Engineer: The target is acylneuraminate cytidylyltransferase: MKFFIIIKEESERLPNKNFLNLNGIPLYKHLLNELESVDVYVDTDSDRIIDECKTLTNVICYKRDLRFIEMENNIDFEVSPVLFMIENFLNKFVTDDDEIIITPHVTSPFIKLKTILKATEMLTKGYDTVCACTEHKEFTYFKGQPVNFNSEVVPKTQDLEPVVMGNGAFFIFTKKVFMKNKNRTDENNYFYPIQAPESIEIDDLEDFKLAELYVLRNSFYESIFGRDNANS

The starting nanobody, numbered sequentially along its chain, is: EVQLVESGGGLVQAGGSLRLSCAASQFLVSIASVGWYRQAPGKQRVVVASITDKGSTDYPDSVKGRFTISRDNAKNTVYLQMNSLKPEDTAVYYCAKLFSGTEKVSHWGQGTQVTVSS

Modelled complex:
């Protein structure tokens, strides 16, 4: 299996997002640190990230193709070139059609490798693709209509059918399936539910502040209740 | 932290056999590429066997047919079977984790001494 990560230097909603320190570590590095035991490919437009990745023995980092940089900067494009970057990666670095490809996202800084590896097992259970998601037991509407309940009978929230929301924390597919569909998912996708903190996504400043509060809260509980060192 | 621990080295007579073991921790040998390297006194460290994450093996001509790399995924261990040993096989043997599809070493073991007496 191969891990493929796309990192952009600039972010529209939160300037310098990937370089902001979360718990003393640049945001983009949290995922790279979690993945130190696997082989990682990084596609980036950032010369800074390329230079910093040179010290990582488990990382092959390369400059984004100018075609994709131009597409990202083109105001007339409604669709991100992410799928073209994945196809380019597959053509350049992947020869085995059955190769498992994992595309985690650096703005999910708390995702665990163990969770990703467990999710890959769903490919052996007859699914073509796997993506990370969250489950929500809330009264959910689409275009003014109930999705997960009957409006004539108001159930308790704990009794609701959960709504699945994709969060982009990771996608899992084979080269063969991706090249057939030209997509990270198909109609035979498994939605792999993840919980907080793994489900925390950082897109804007408010998300970043909430992630900072999570880190502070977790450190506070550790200082009061103590981490159990007797199990070491 | 990724660790590789070699064992099974020692003294052996020429024409004898040894089996080296590389116990891996903090990574799965089933999804990794692993190599065996050796360093003779005053020489550079050179590859003597490799196994890819797909199970494909490769050997230099100097050891081909005498050395066999294998893995046991259940034990998370890689082996080097060395047969028909020669005095020129005397070296420190290192297990290494490779970046798959390349010759780039990401992590080294500490090494185990193999001495072949004439």
């Amino acid at each position: 299996m191969k891990f493929f990560i796309i990192i952009k230097e600039e972010s529209e909603r939160l300037p310098n997002k990937n370089f902001l320190n979360l718990n003393g570590i640049p945001l983009y590095k949290h995922l790279l640190n979690e993945l130190e035991s696997v082989d990682v490919y990084v596609d980036t437009d950032s010369d800074r990230i390329i230079d910093e990745c040179k010290t990582l023995t488990n990382v092959i980092c390369y400059k984004r193709d100018l075609r994709f940089i131009e597409m990202e900067n083109n105001i007339d494009f409604e669709v991100s070139p992410v799928l073209f970057m994945i196809e380019n990666f597959l053509n350049k670095f992947v020869t085995d059609d059955d190769e498992i490809i994992i595309t985690p996202h650096v703005t999910s800084p708390f995702i665990k490798l163990k969770t990703i590896l467990k999710a890959t097992e769903m490919l052996t259970k007859g699914y073509d693709t796997v993506c990370a998601c969250t489950e929500h037991k809330e009264f959910t509407y689409f275009k003014g209509q109930p999705v997960n309940f009957n409006s004539e009978v108001v159930p308790k929230t704990q009794d609701l059918e959960p709504v699945v929301m994709g969060n982009g924390a990771f996608f899992i597919f084979t080269k063969k399936v991706f090249m057939k569909n030209k997509n990270r998912t198909d109609e035979n996708n498994y939605f792999y539910p993840i919980q907080a903190p793994e489900s925390i996504e950082i897109d804007d400043l408010e998300d970043f502040k909430l992630a900072e509060l999570y880190v502070l809260r977790n450190s506070f509980y550790e200082s009061i209740f103590g981490r159990d060192n007797a199990n070491s | 932290e990724v660790q590789l621990v070699e064992s099974g080295g020692g003294l052996v007579q020429a024409g004898g056999s040894l089996r080296l073991s590389c116990a891996a921790s903090q990574f799965l040998v089933s999804i990794a590429s692993v190599g065996w390297y050796r360093q003779a006194p005053g020489k550079q460290r050179v590859v003597v066997a490799s196994i890819t994450d797909k199970g494909s093996t490769d050997y230099p001509d100097s050891v081909k047919g005498r050395f066999t790399i294998s893995r046991d995924n259940a034990k998370n261990t890689v082996y080097l079977q060395m047969n028909s040993l020669k005095p020129e096989d005397t070296a420190v043997y290192y297990c290494a984790k490779l970046f798959s599809g390349t010759e780039k070493v990401s992590h080294w073991g500490q090494g185990t001494q193999v001495t072949v007496s004439s």

Analyst: All structures and binding effects here come from computed predictions, not laboratory measurements.

Engineer: What is the expected effect of A32->N + K104->E in the binder?

Analyst: It is expected to enhance binding greatly, so this mutant becomes the reference. In CDR1, N32 brushes target S37, V38 and D39, where alanine had no steady contact. In CDR3, E104 gives up lysine's contacts with target T57 and V59. Binder S100 gains hydrogen bonds to target K2 and E99, while binder K54 and F99 lose some contacts. Neither edit can be credited alone.

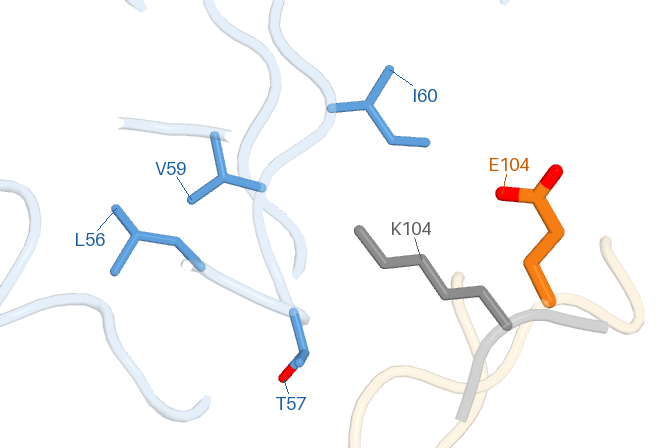
K104->E, with the old side chain gray, the new one orange, and target L56, T57, V59 and I60 blue. These views use one predicted model apiece and draw its polar contacts as dashes; the description keeps to bonds found in a majority of the models.

Engineer: Before I order S100->A + S106->D, does it hurt binding?

Analyst: Yes, predicted binding suffers badly. In the reference, S100 hydrogen-bonds to target K2, D39 and E99, while S106 bonds through its backbone to target T57 and rests against N58. The mutant has no reliable placement. Losing a hydroxyl, adding a charge, or both could be responsible.

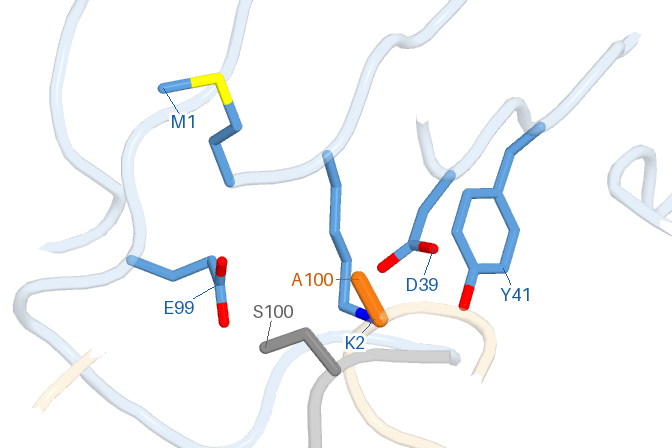
S100->A laid onto the reference pose, with target M1, K2, D39, Y41 and E99.

Engineer: Is complex formation favoured or disfavoured by N32->S?

Analyst: Neither; the prediction is about the same, and the reference keeps N32. Serine drops asparagine's glancing contacts with target S37, V38 and D39, which suggests they contribute little in this design.

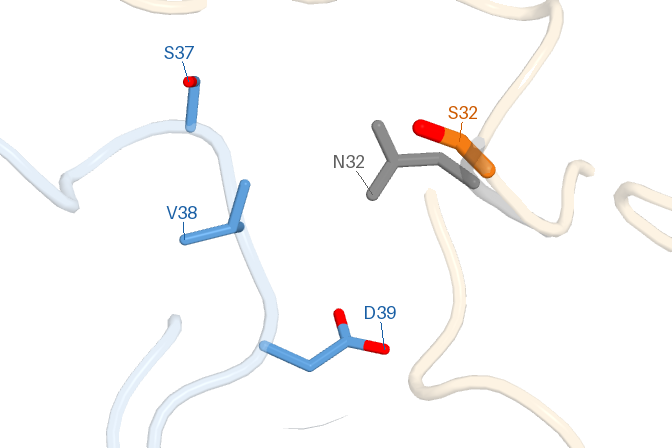
N32->S beside target S37, V38 and D39.

Engineer: Would K54->Y + V105->H bind any differently from the reference?

Analyst: Yes, far more weakly in the model, with no dependable pose. K54 in CDR2 forms a salt bridge with target D96 and lies against D98, whereas binder V105 has no stable contact. Tyrosine cannot supply that positive charge, a plausible cause, though the histidine may also matter.

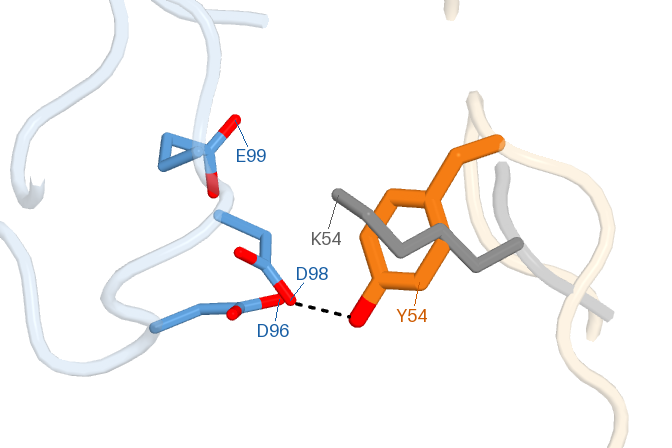
K54->Y beside target D96, D98 and E99.

Engineer: What should I expect from F27->Y?

Analyst: Much stronger predicted binding, making this the reference, with N32 and E104 carried along. Phenylalanine lay against target loop residue S37; tyrosine in this CDR1 position instead meets target helix residues K114 and L117. Binder E1 gains a backbone hydrogen bond to target E36, and binder I31 and K97 now touch target V38. The added hydroxyl may favour a ring position that lets its neighbours settle better.

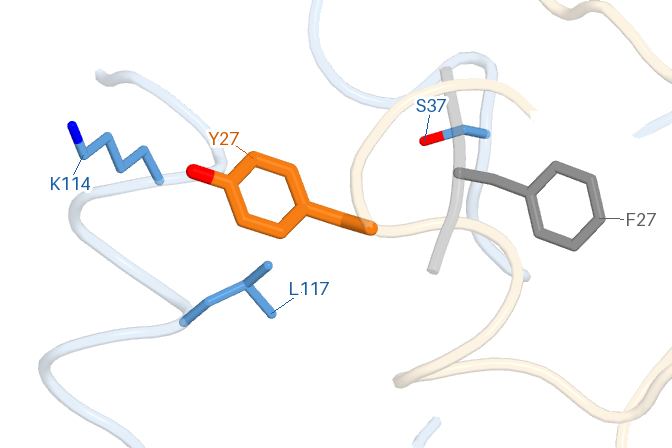
F27->Y with target S37, K114 and L117.

Engineer: Does Y27->W hurt binding?

Analyst: No, it is predicted to be essentially neutral, and Y27 stays. Tryptophan keeps the contact with target L117 but loses K114. Both rings are larger and carry a polar group that phenylalanine lacks, so either feature may help them reach L117.

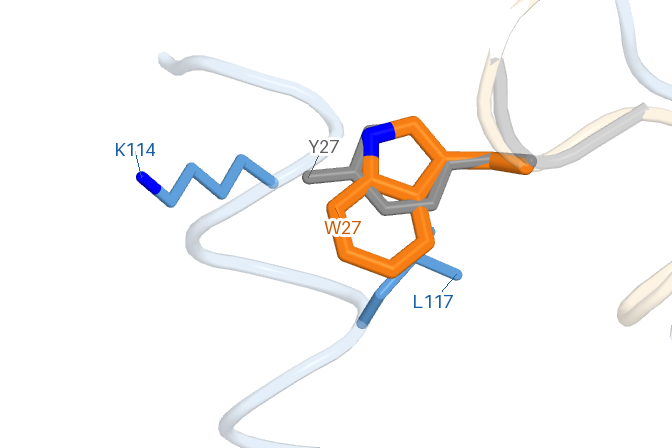
Y27->W beside target K114 and L117.

Engineer: Does I31->L favour or disfavour the complex?

Analyst: The model strongly disfavours it. Both side chains sit against target M1, V38 and L117, so the local contacts don't explain the drop. Elsewhere, binder S100 loses hydrogen bonds to target K2, D39 and E99. Perhaps different branching in CDR1 shifts how CDR3 sits.

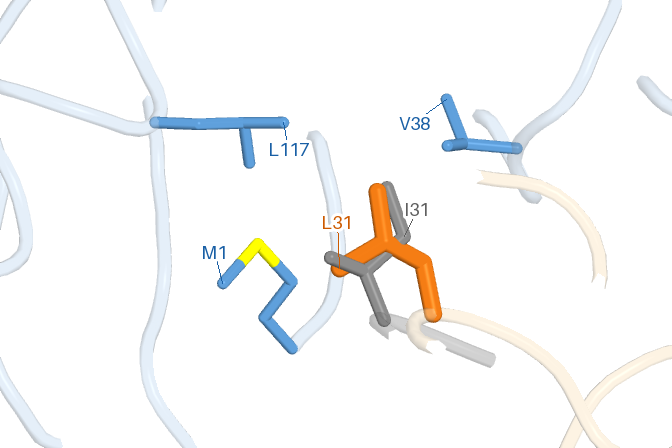
I31->L with target M1, V38 and L117.

Engineer: Would S100->A alone change binding?

Analyst: Yes, binding is computed to be far weaker, and no convincing complex emerges. In the reference, S100 makes backbone hydrogen bonds to target K2 and D39, and its side chain bonds to both and to E99. Alanine lacks only the hydroxyl, so that group appears to anchor CDR3 among these charged residues.

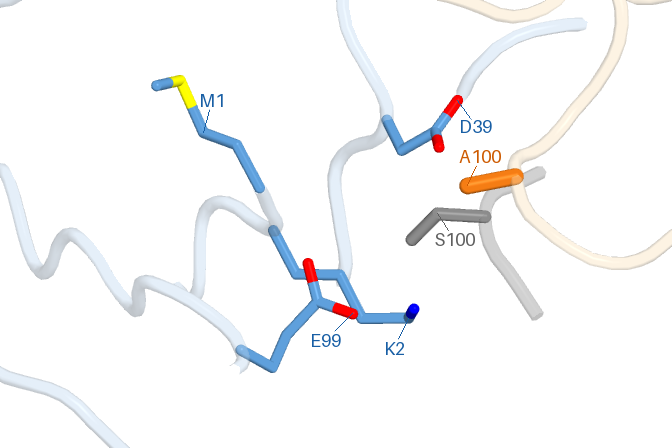
S100->A with target M1, K2, D39 and E99.

Engineer: What is the expected effect of Y27->F + L98->I?

Analyst: It is expected to diminish binding sharply, leaving the pose uncertain. It removes the tyrosine that meets target K114 and L117, and alters a CDR3 leucine that only grazes target D39. The earlier comparison already argues against F27, but that design still had a defined pose, so isoleucine may add a penalty.

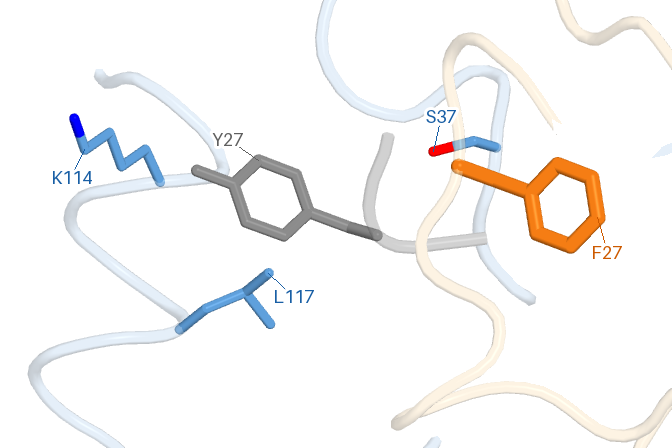
Y27->F laid onto the reference pose, with target S37, K114 and L117.

Engineer: Before K97->D goes on the order sheet, does it hurt binding?

Analyst: Yes, severely, according to the prediction. K97 in CDR3 forms a salt bridge with target D39 and lies along S37 and V38. The mutant cannot be placed with confidence, probably because aspartate is shorter and swaps attraction for repulsion.

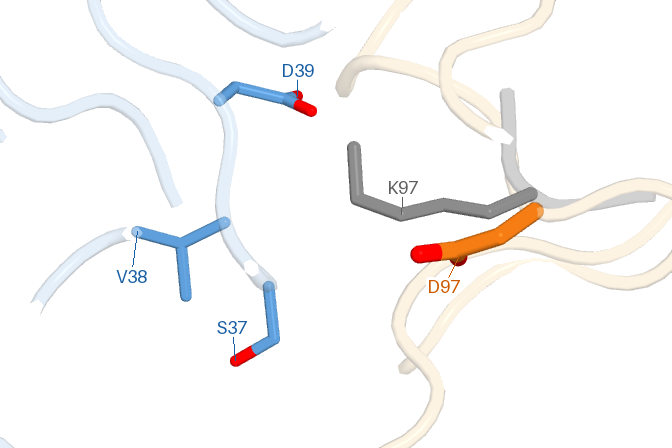
K97->D laid onto the reference pose, with target S37, V38 and D39.

Engineer: Is complex formation favoured or disfavoured by S106->N?

Analyst: Strongly disfavoured in the model. Asparagine keeps the backbone hydrogen bond to target T57 and the contact with N58, yet binder S100 loses side-chain bonds to target K2 and E99. The extra bulk may nudge CDR3 out of alignment.

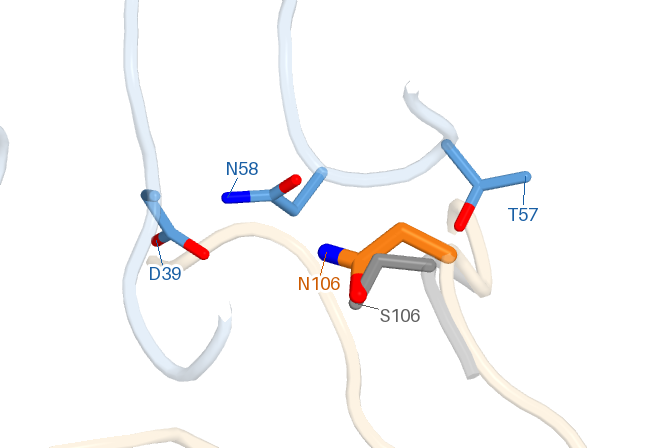
S106->N with target D39, T57 and N58.

Engineer: Would N32->H bind any differently from the reference?

Analyst: Yes, it is predicted to bind much more weakly, without a trustworthy pose. In this reference, N32 hydrogen-bonds to the backbone of target S37. Since serine was tolerated earlier without steady contact, crowding by the ring may matter more than losing that bond.

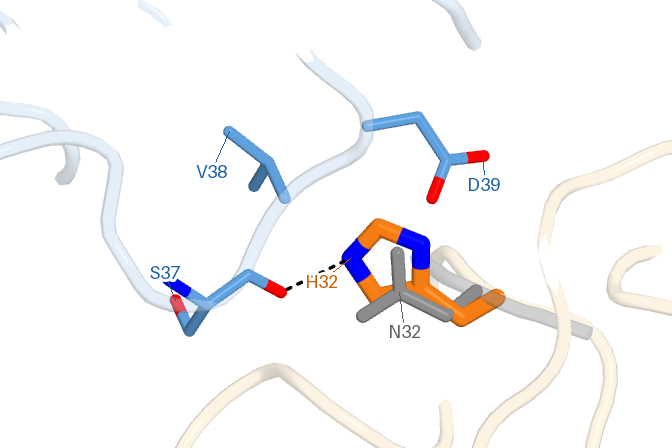
N32->H beside target S37, V38 and D39.

Engineer: What effect should Y27->F + F99->H have?

Analyst: A large loss of predicted binding, with no settled arrangement. Besides giving up Y27 against the target helix, it puts a more polar ring where F99 in CDR3 contacts target D39, N58 and I60. That could weaken packing, but F27 is already unfavourable, so histidine's share is unclear.

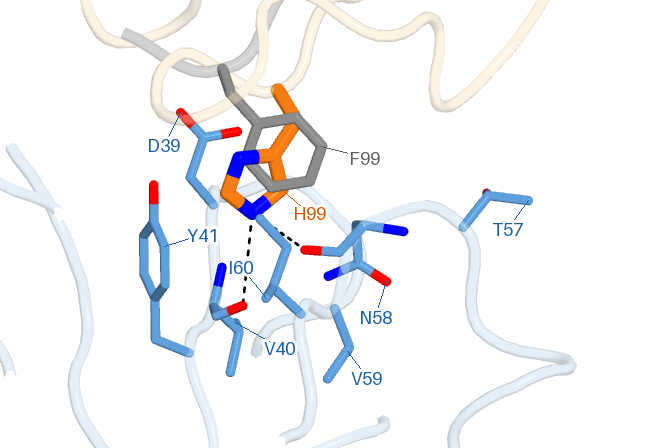
F99->H with target residues including D39, Y41, N58 and I60.

Engineer: Does K97->Y hurt binding?

Analyst: Yes, modelled binding suffers greatly, and the placement is unreliable. Tyrosine might offer packing against target S37 and V38, but cannot replace the salt bridge to D39. With acidic and aromatic replacements both faring poorly, the positive charge looks important.

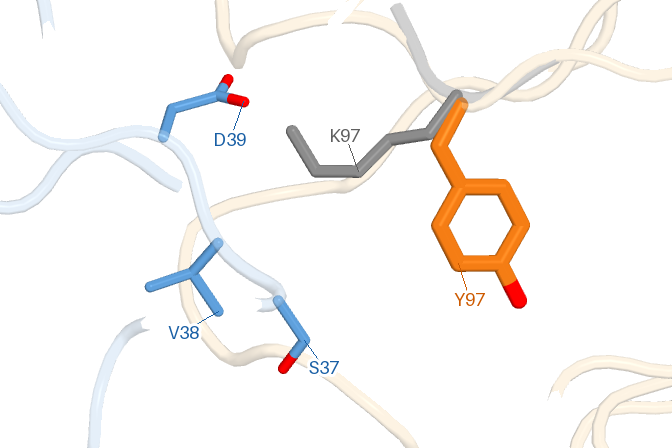
K97->Y laid onto the reference pose, with target S37, V38 and D39.

Engineer: Which design ranks best overall?

Analyst: The one carrying F27->Y + A32->N + K104->E, predicted to bind far better than the start, with a confidently modelled interface: EVQLVESGGGLVQAGGSLRLSCAASQYLVSINSVGWYRQAPGKQRVVVASITDKGSTDYPDSVKGRFTISRDNAKNTVYLQMNSLKPEDTAVYYCAKLFSGTEEVSHWGQGTQVTVSS

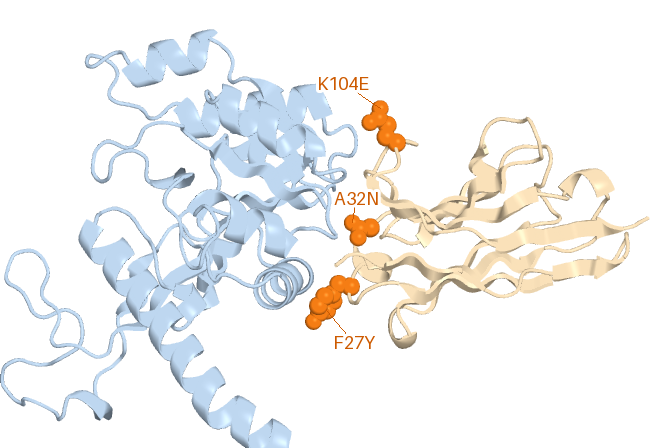
The whole final complex, with the target pale blue, the binder pale orange, and side chains differing from the start as orange spheres.

Engineer: What does this target want from a binder?

Analyst: In CDR3, the predictions favour a positive K97 facing target D39, the S100 hydroxyl among target K2, D39 and E99, and a small serine at 106 beside target T57 and N58. In CDR1, they favour tyrosine or tryptophan at 27 against target L117, isoleucine at 31, and a compact residue such as asparagine at 32. Binder K54's charge and F99's nonpolar ring also look worth keeping, though that evidence comes from paired edits.

They argue against removing the charge at binder 97 or the hydroxyl at 100, and against phenylalanine at 27, leucine at 31, or extra bulk at 32 and 106. Even an edit that preserves its own contacts can cost the hydrogen bonds around binder S100.